Biochemist: The target is a short-chain alcohol dehydrogenase-like protein from Pseudomonadota. The site mixes nonpolar side chains with acids, bases and histidines, spread over helices, strands and a loop. How does a minibinder cover the greasy parts while satisfying the polar ones?

The target sequence is: MFDLSLRLEEAIVLITGGGRGNGASLAHGFAAAGATVIVTDIDLQTASATAKTISDNGGKAHAFPLDICDEAACRSLADHVHPEIGNITALINNAGLLFRAPFASDKSPEQWRRTLAVNVTGMFNTTHAFLPHLKATKGSILNIGSIHSFTSGLASLSSYVTSKGAVLQFTKALASELAADGIRVNGLAPGSFPTAMSEETRQDSSKLQAFLSHVPMGRTGEPHELVGPAVFLTSHLASYITGAMVPVDGGYLTR

The starting binder is: MLEKVLEFGLQLYKAINKVFSKEEKLELWKALEEKDPKEASKKFIEKFKELAKKHGIDLPFEAFDNKESRKEIVFIARMALRRFAKELEEE

Folding the sequences together gives this model.
């Protein structure tokens, strides 16, 4: 009959930027769903902490340091993972960074270069390195975009907005090209989560309400609220879904 | 074993990044540039033990006696030193 279970017990899921924030929540969620999770982060200490918590709760996790901007490092990790753990069944491209600065700022050129290097080139590097794994497993890719994949939104985010627009098109391009290999490629477009909101904004009720006035659900998202969509899109339950960037934004993009 | 290997790898990563000097990291990196992977691991282990002793770092080095633990630990070290090596090339 219909099998609505996630069937993730044999899944091997690699998450970039999994040592912190939404990445750590995704790692915990996939592990709770039964997957073996490979937590990577530029900082091994944070990746190891996430992996340790998963293991302490009875899950299966590994941790590795990874600078996704280093193409050779991405390839080396893929070559190491295959014989030691197995071919990954899902790649979660979550690592990214955000700078808030006026376009005219003297820091803008460097922030532009760093933002594209991490959010765009880094995503290419990990995906290219792990493509042999995903071909072997007929696996899937989940790219973490943003509501800014679709709209500019707030001022002082031009490099970030540009990079997330590129992630949207990358998702569509790879979905089309890799479908013949049995590989699905989708994304999430997160909206307003606490880590995207400054401490000053959280502490000031009028600033908080002004911010939330753009969110029909009237609240920020909790990091764990990215887990369900992510697990669904990488599971067999999403077998006919490819090339989709799914908003997880409390309705932000409806207005 | 996997949790113990991860903890050893984390302590090694911290030593490389926070304790060893630029010159000491370069020595470790040069050991890992050996073309033969087995020789690279051997040279790295010998140099790392030497530097650990110099700095008073007490780790259960018998972890290097197990093939699988050795592979994991050396791989983590290589990844940590790659960031340093790339920075050195850009100078």
């Amino acid at each position: 009959m219909f099998d609505l279970s996630l069937r993730l017990e044999e899944a091997i899921v690699l998450i970039t930027g999994g040592g912190r924030g939404n990445g750590a929540s995704l790692a915990h969620g996939f592990a709770a769903a039964g997957a073996t999770v490979i937590v990577t982060d530029i900082d091994l200490q944070t990746a190891s902490a996430t992996a340790k918590t998963i293991s302490d709760n009875g899950g299966k996790a590994h941790a590795f340091p990874l600078d996704i901007c280093d193409e050779a490092a991405c390839r080396s990790l893929a070559d190491h993972v295959h014989p030691e753990i197995g071919n990954i069944t899902a790649l979660i491209n979550n690592a990214g960074l955000l700078f808030r600065a006026p376009f005219a700022s003297d820091k803008s050129p460097e922030q532009w270069r760093r933002t594209l290097a991490v959010n765009v080139t880094g995503m290419f590097n990990t995906t290219h390195a792990f493509l042999p794994h995903l071909k072997a497993t007929k696996g899937s890719i989940l790219n973490i975009g943003s509501i800014h994949s679709f709209t500019s939104g707030l001022a002082s985010l031009s490099s970030y907005v540009t990079s997330k627009g590129a992630v949207l098109q990358f998702t569509k391009a790879l979905a089309s090209e890799l479908a013949a290999d049995g590989i699905r490629v989708n994304g999430l477009a997160p909206g307003s989560f606490p880590t995207a909101m400054s401490e000053e904004t959280r502490q000031d009720s009028s600033k908080l309400q002004a911010f939330l006035s753009h969110v029909p659900m009237g609240r920020t998202g909790e990091p764990h609220e990215l887990v369900g969509p992510a697990v669904f899109l990488t599971s067999h339950l999403a077998s006919y879904i490819t090339g989709a960037m799914v908003p997880v934004d409390g309705g932000y993009l409806t207005r | 074993m996997l949790e113990k290997v991860l903890e050893f790898g984390l302590q090694l990563y911290k030593a490389i990044n926070k304790v060893f000097s630029k010159e000491e990291k370069l020595e470790l990196w040069k050991a890992l540039e050996e073309k033969d992977p087995k020789e690279a691991s051997k040279k790295f282990i010998e140099k790392f033990k030497e530097l650990a002793k110099k700095h008073g770092i007490d780790l259960p080095f018998e972890a290097f006696d197990n093939k699988e633990s050795r592979k994991e630990i050396v791989f983590i070290a290589r990844m940590a030193l790659r960031r340093f090596a790339k920075e050195l090339e850009e100078e």

Structural biologist: It lays helices 1 and 5 against the site. All structures and outcomes here are computed rather than measured, with each mutation's effect inferred from the predicted interface.

Biochemist: The first trial is L6I, in binder helix 1, where leucine rests on target S48, A51 and A63. Is the target predicted to be bound less tightly?

Structural biologist: No, more tightly, so this becomes the running best. I6 keeps S48 and A51 but leaves A63. Binder Y13 and R83 give up contacts with target I42, while binder E72 gains a hydrogen bond to H62 and I76 reaches F64. The branched side chain may seat both helices differently.

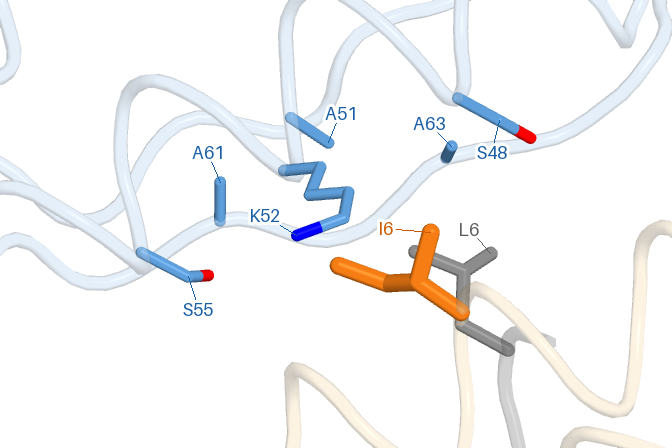
L6I near target S48, A51 and A63, with the old side chain gray, the new one orange and target residues blue. Only one of the repeated predictions is pictured each time, with dashes for its possible hydrogen bonds; the description keeps to bonds found in a majority of the models.

Biochemist: Next is M79L in helix 5, where methionine touches target P65 and A73. Is predicted binding lower or higher?

Structural biologist: Much lower. Leucine keeps only P65, probably lacking methionine's flexible reach to A73.

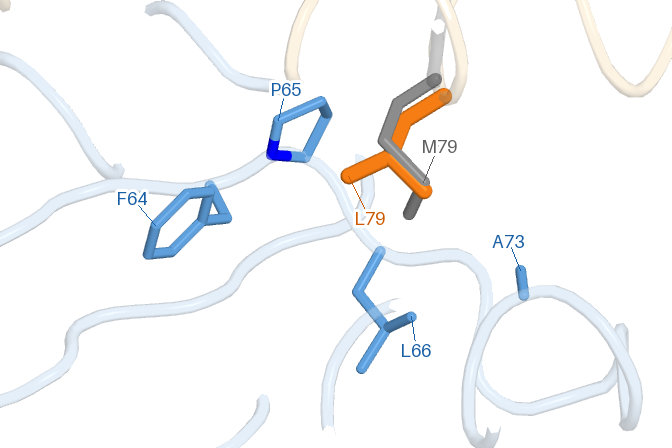
M79L beside target P65 and A73.

Biochemist: R83Y replaces a helix 5 arginine that hydrogen-bonds to the backbone of target I42. Better, worse or a tie in the prediction?

Structural biologist: A tie, so R83 stays. Tyrosine finds no stable contact, suggesting that the bond contributes little.

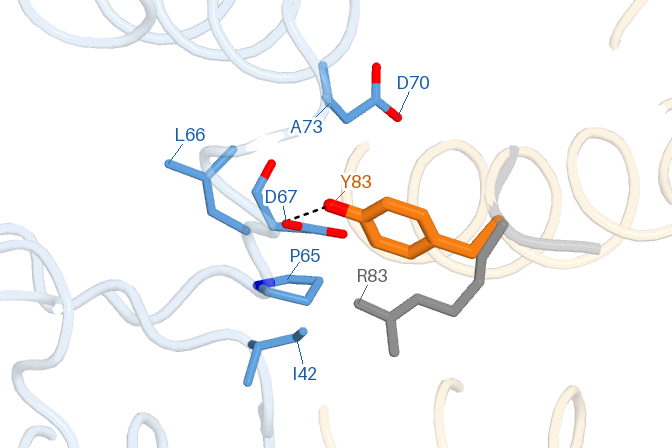
R83Y near target I42, D67 and D70.

Biochemist: Binder L10 lies against target L44, Q45 and S48. Does L10H undermine the running best's predicted binding?

Structural biologist: Yes. Histidine loses L44, although binder I6 picks up target K52. A polar ring is probably a poor partner for that leucine.

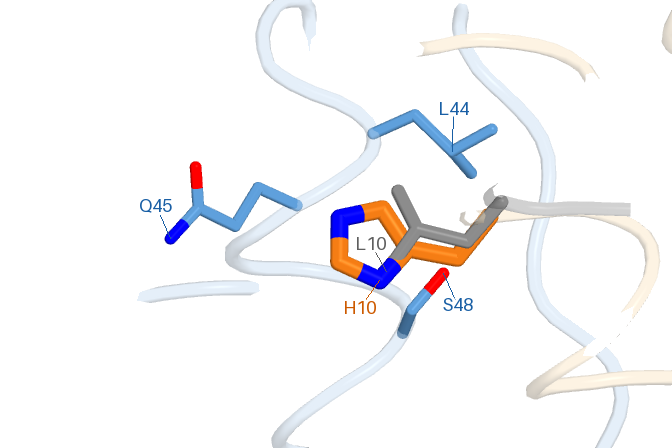
L10H beside target L44, Q45 and S48.

Biochemist: Now L2Q comes together with M79L. L2 only grazes target K60, A61 and H62, and M79 touches P65 and A73. Is the expected grip looser?

Structural biologist: No, tighter, and both mutations carry forward. Q2 hydrogen-bonds to H62 and the A61 backbone. L79 again touches only P65, and binder R82 slips off A72. Since M79L alone does badly, the glutamine appears to rescue it, its amide suiting the strand's polar groups.

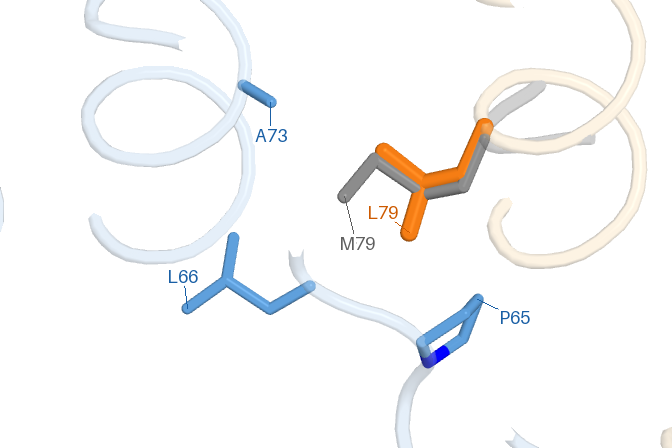
M79L, from the double mutant, beside target P65 and A73.

Biochemist: Binder E3 sits close to another acid, target D56. Does E3S lower or raise predicted binding?

Structural biologist: It raises it, giving a new running best. S3 hydrogen-bonds to D56 and, through its backbone, to S55, while binder R82 regains A72. Trading charge repulsion for a small hydrogen-bond donor is the likely benefit.

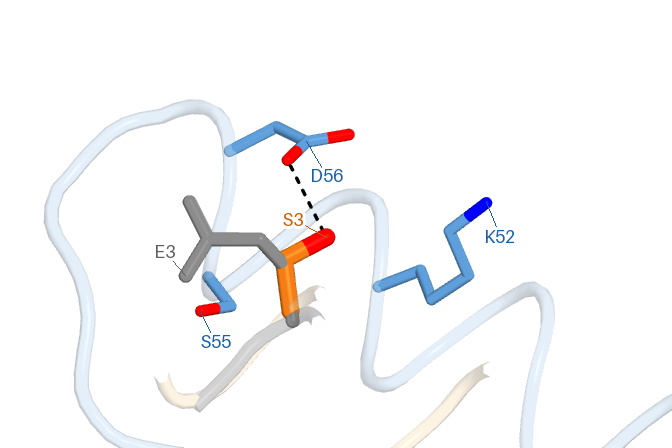
E3S near target K52, S55 and D56.

Biochemist: Take L10Q with F75Q. L10 covers target L44, Q45 and S48, while F75 in helix 5 covers F64, S76, L77 and H80. How does the prediction rank this pair?

Structural biologist: Far worse, with no reliable placement of the binder. Making both hydrophobic residues polar probably removes too much nonpolar contact, but their shares cannot be separated.

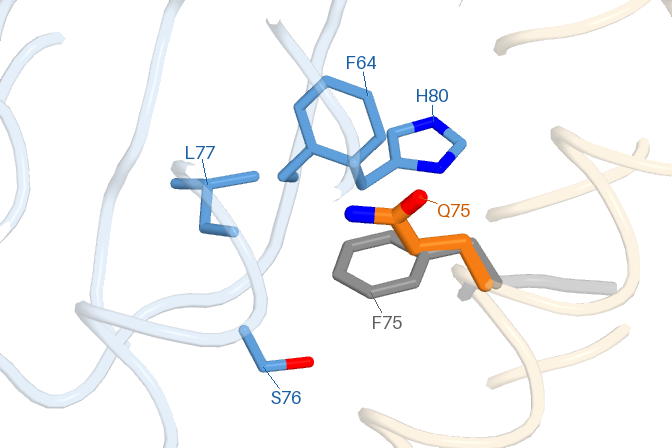
F75Q, overlaid on the earlier design's pose, beside target F64, S76, L77 and H80.

Biochemist: Binder K14 hydrogen-bonds to target Q45, and L79 rests on P65. Do K14W and L79T together erode predicted binding?

Structural biologist: They do. Tryptophan has no lasting partner, though threonine still touches P65. Binder S3 swaps its S55 bond for one to K52, and R82 leaves A72. The lost Q45 bond or the smaller residue at 79 could be responsible.

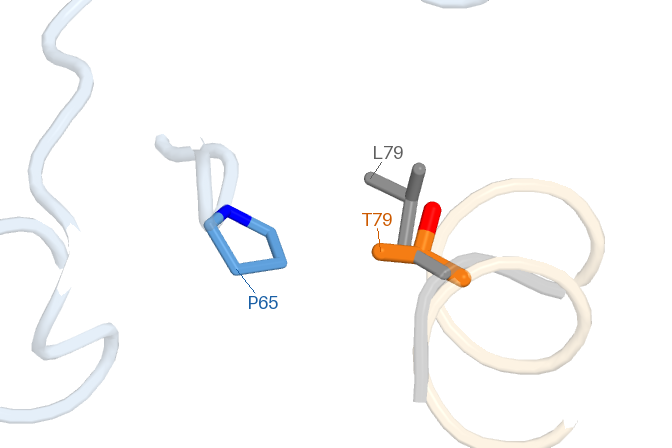
L79T beside target P65.

Biochemist: K71, in binder helix 5, forms a salt bridge with target E84. Should we expect a weaker hold with K71R?

Structural biologist: No, about the same, and lysine stays. Arginine keeps the bridge, so either base seems to serve, although binder E72 stops leaning on H62.

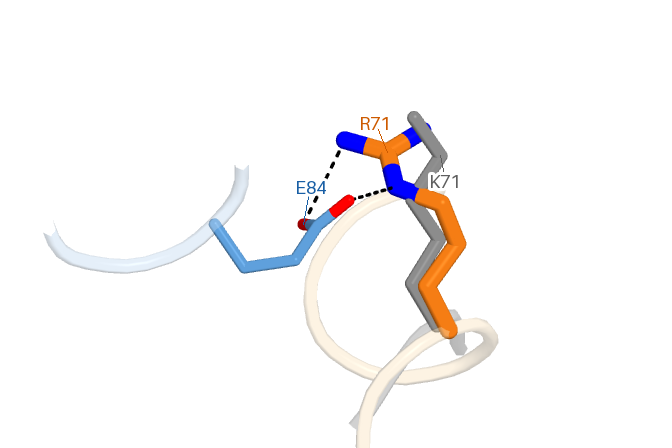
K71R beside target E84.

Biochemist: Binder R82 makes a salt bridge with D70 in a target loop and touches A72. Is computed binding lower or higher with R82F?

Structural biologist: Far lower. The ring keeps A72 but cannot pair with the carboxylate, which is the likely cost. Helix 1 also loses contacts with target H62, S55 and K52.

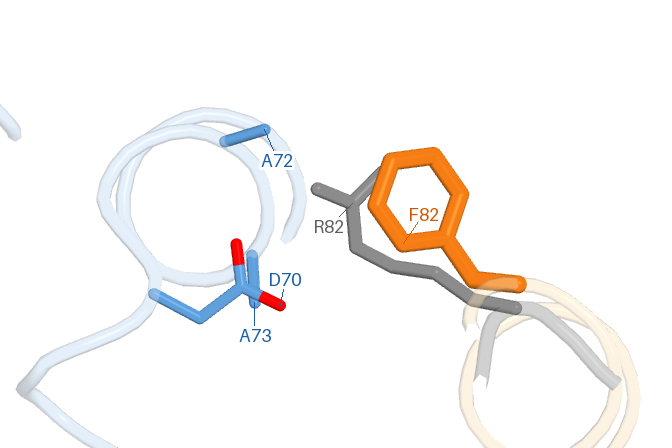
R82F near target D70, A72 and A73.

Biochemist: Binder E72 hydrogen-bonds to target H62 and lies against it and F64. Is E72A predicted to be better, worse or level?

Structural biologist: Much worse. Alanine merely brushes H80. Binder Q2 loses both its hydrogen bonds, and M1 takes over the S55 bond from S3. The side chain at 72 may help position the start of helix 1.

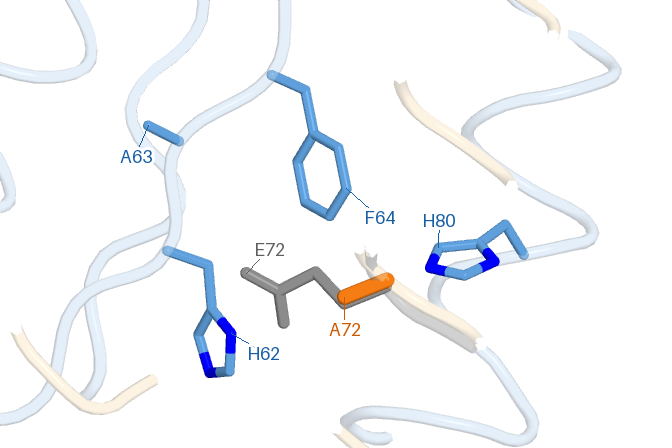
E72A near target H62, F64 and H80.

Biochemist: K71N with E72T changes both the lysine paired with target E84 and the glutamate on H62 and F64. Does that undercut the running best in the prediction?

Structural biologist: No, it keeps pace without replacing it. N71 hydrogen-bonds to E84 and T72 retains F64, though binder residues 2 and 72 both lose their bonds to H62. Neither original charge looks essential in this combination.

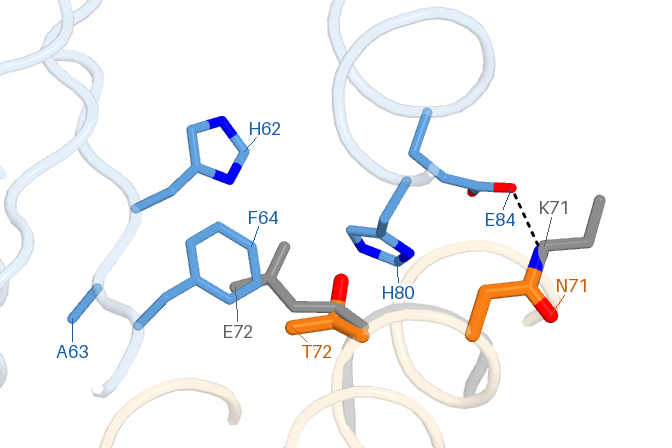
E72T and K71N near target H62, F64 and E84.

Biochemist: Now Q2R with E72V. Q2 bonds to target A61 and H62, while E72 contacts H62 and F64. Is the target bound less tightly in the prediction?

Structural biologist: Yes, far less, and no trustworthy pose emerges. There are no contacts to explain it, and this pair alone cannot tell us which mutation matters.

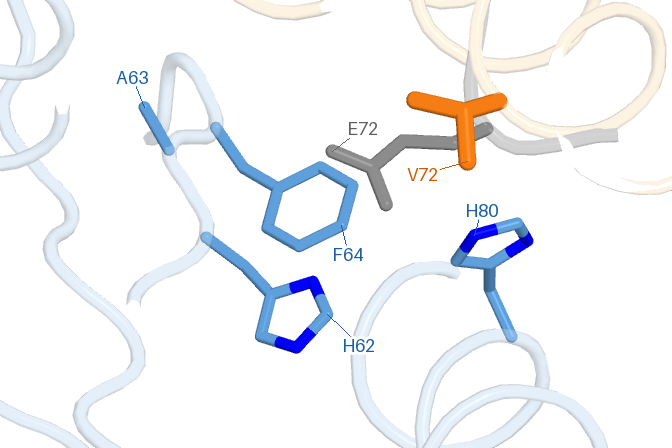
E72V near target H62, F64 and H80.

Biochemist: Binder S3 bonds to target S55 and D56. Which way does S3P move predicted binding?

Structural biologist: Sharply down. Proline holds no stable contact, binder Q2 cedes A61 and H62 to M1, and I6 leaves A51. Proline has neither a hydroxyl nor a backbone NH, and probably disturbs this end of the helix.

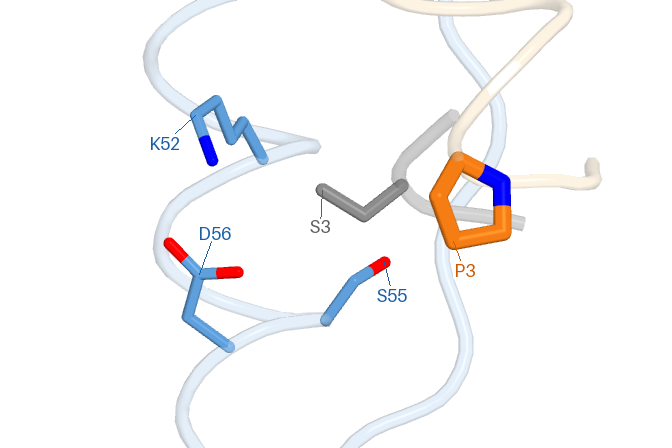
S3P near target K52, S55 and D56.

Biochemist: What about Q2R alone, replacing the glutamine bonded to target A61 and H62? Better, worse or a tie, as modelled?

Structural biologist: A tie, so Q2 stays. Arginine makes both bonds, though binder S3 loses S55 and E72 eases off H62. That points to valine, alone or in combination, as the trouble in the Q2R and E72V pair.

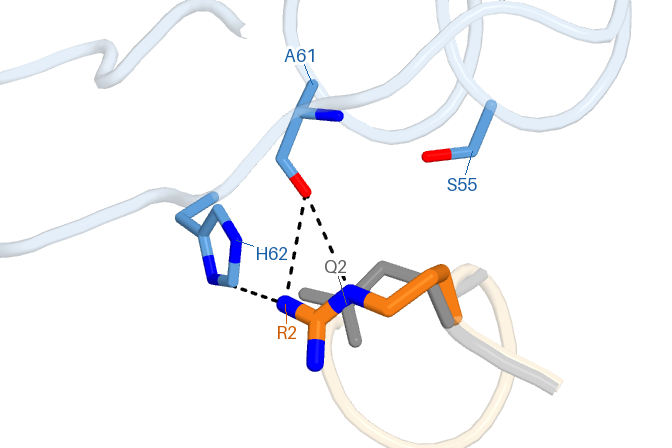
Q2R near target S55, A61 and H62.

Biochemist: E7, in binder helix 1, hardly reaches target K52. Does E7D compromise the running best's predicted binding?

Structural biologist: No, it stays level and is not adopted. D7 forms a salt bridge with K52, and binder S3 also bonds to that lysine. The contacts do not explain why nothing is gained.

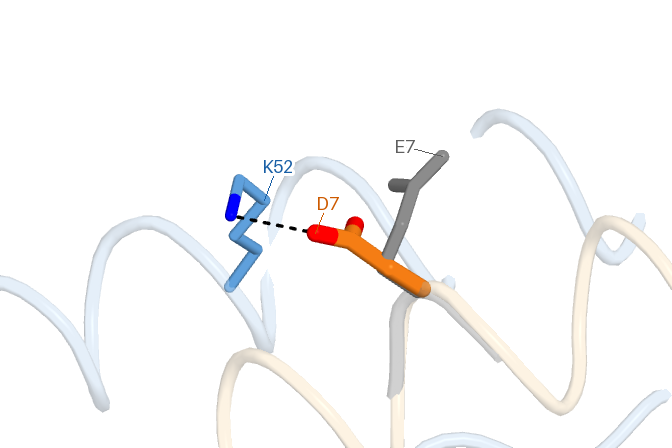
E7D beside target K52.

Biochemist: Which design is best overall?

Structural biologist: The one carrying L2Q, E3S, L6I and M79L. Its predicted interface is confident and ranks far above the start.

Its sequence is: MQSKVIEFGLQLYKAINKVFSKEEKLELWKALEEKDPKEASKKFIEKFKELAKKHGIDLPFEAFDNKESRKEIVFIARLALRRFAKELEEE

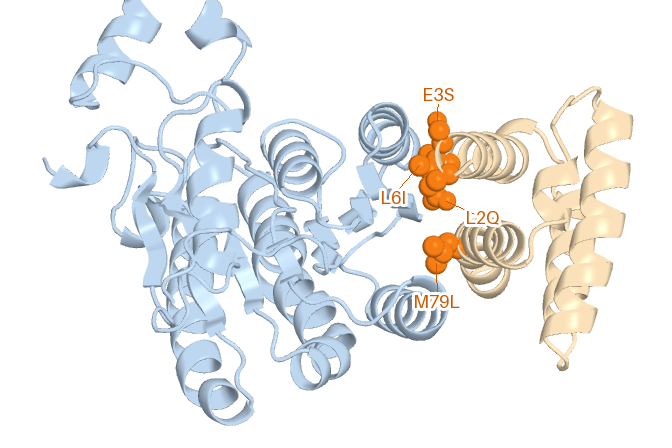
The final complex, with the target pale blue, the binder pale orange and side chains that differ from the start as orange spheres.

Biochemist: So what does this target want from a binder?

Structural biologist: On helix 1, the predictions favor glutamine or arginine at 2 for target A61 and H62, serine at 3 for S55 and D56, isoleucine at 6 over S48 and A51, and leucine at 10 against L44.

On helix 5, they favor a base at 82 for target D70, and a partner for E84 at 71. Position 72 seems to need a polar side chain that reaches F64, either glutamate or, alongside N71, threonine. Binder F75 and L79 cover the patch around F64 and P65, though F75 is never changed alone and L79 fares well only with a polar residue at 2.

They disfavor an acid or proline at 3, histidine at 10, phenylalanine at 82, and alanine or probably valine at 72. Glutamines at both 10 and 75, or W14 with T79, are also best avoided.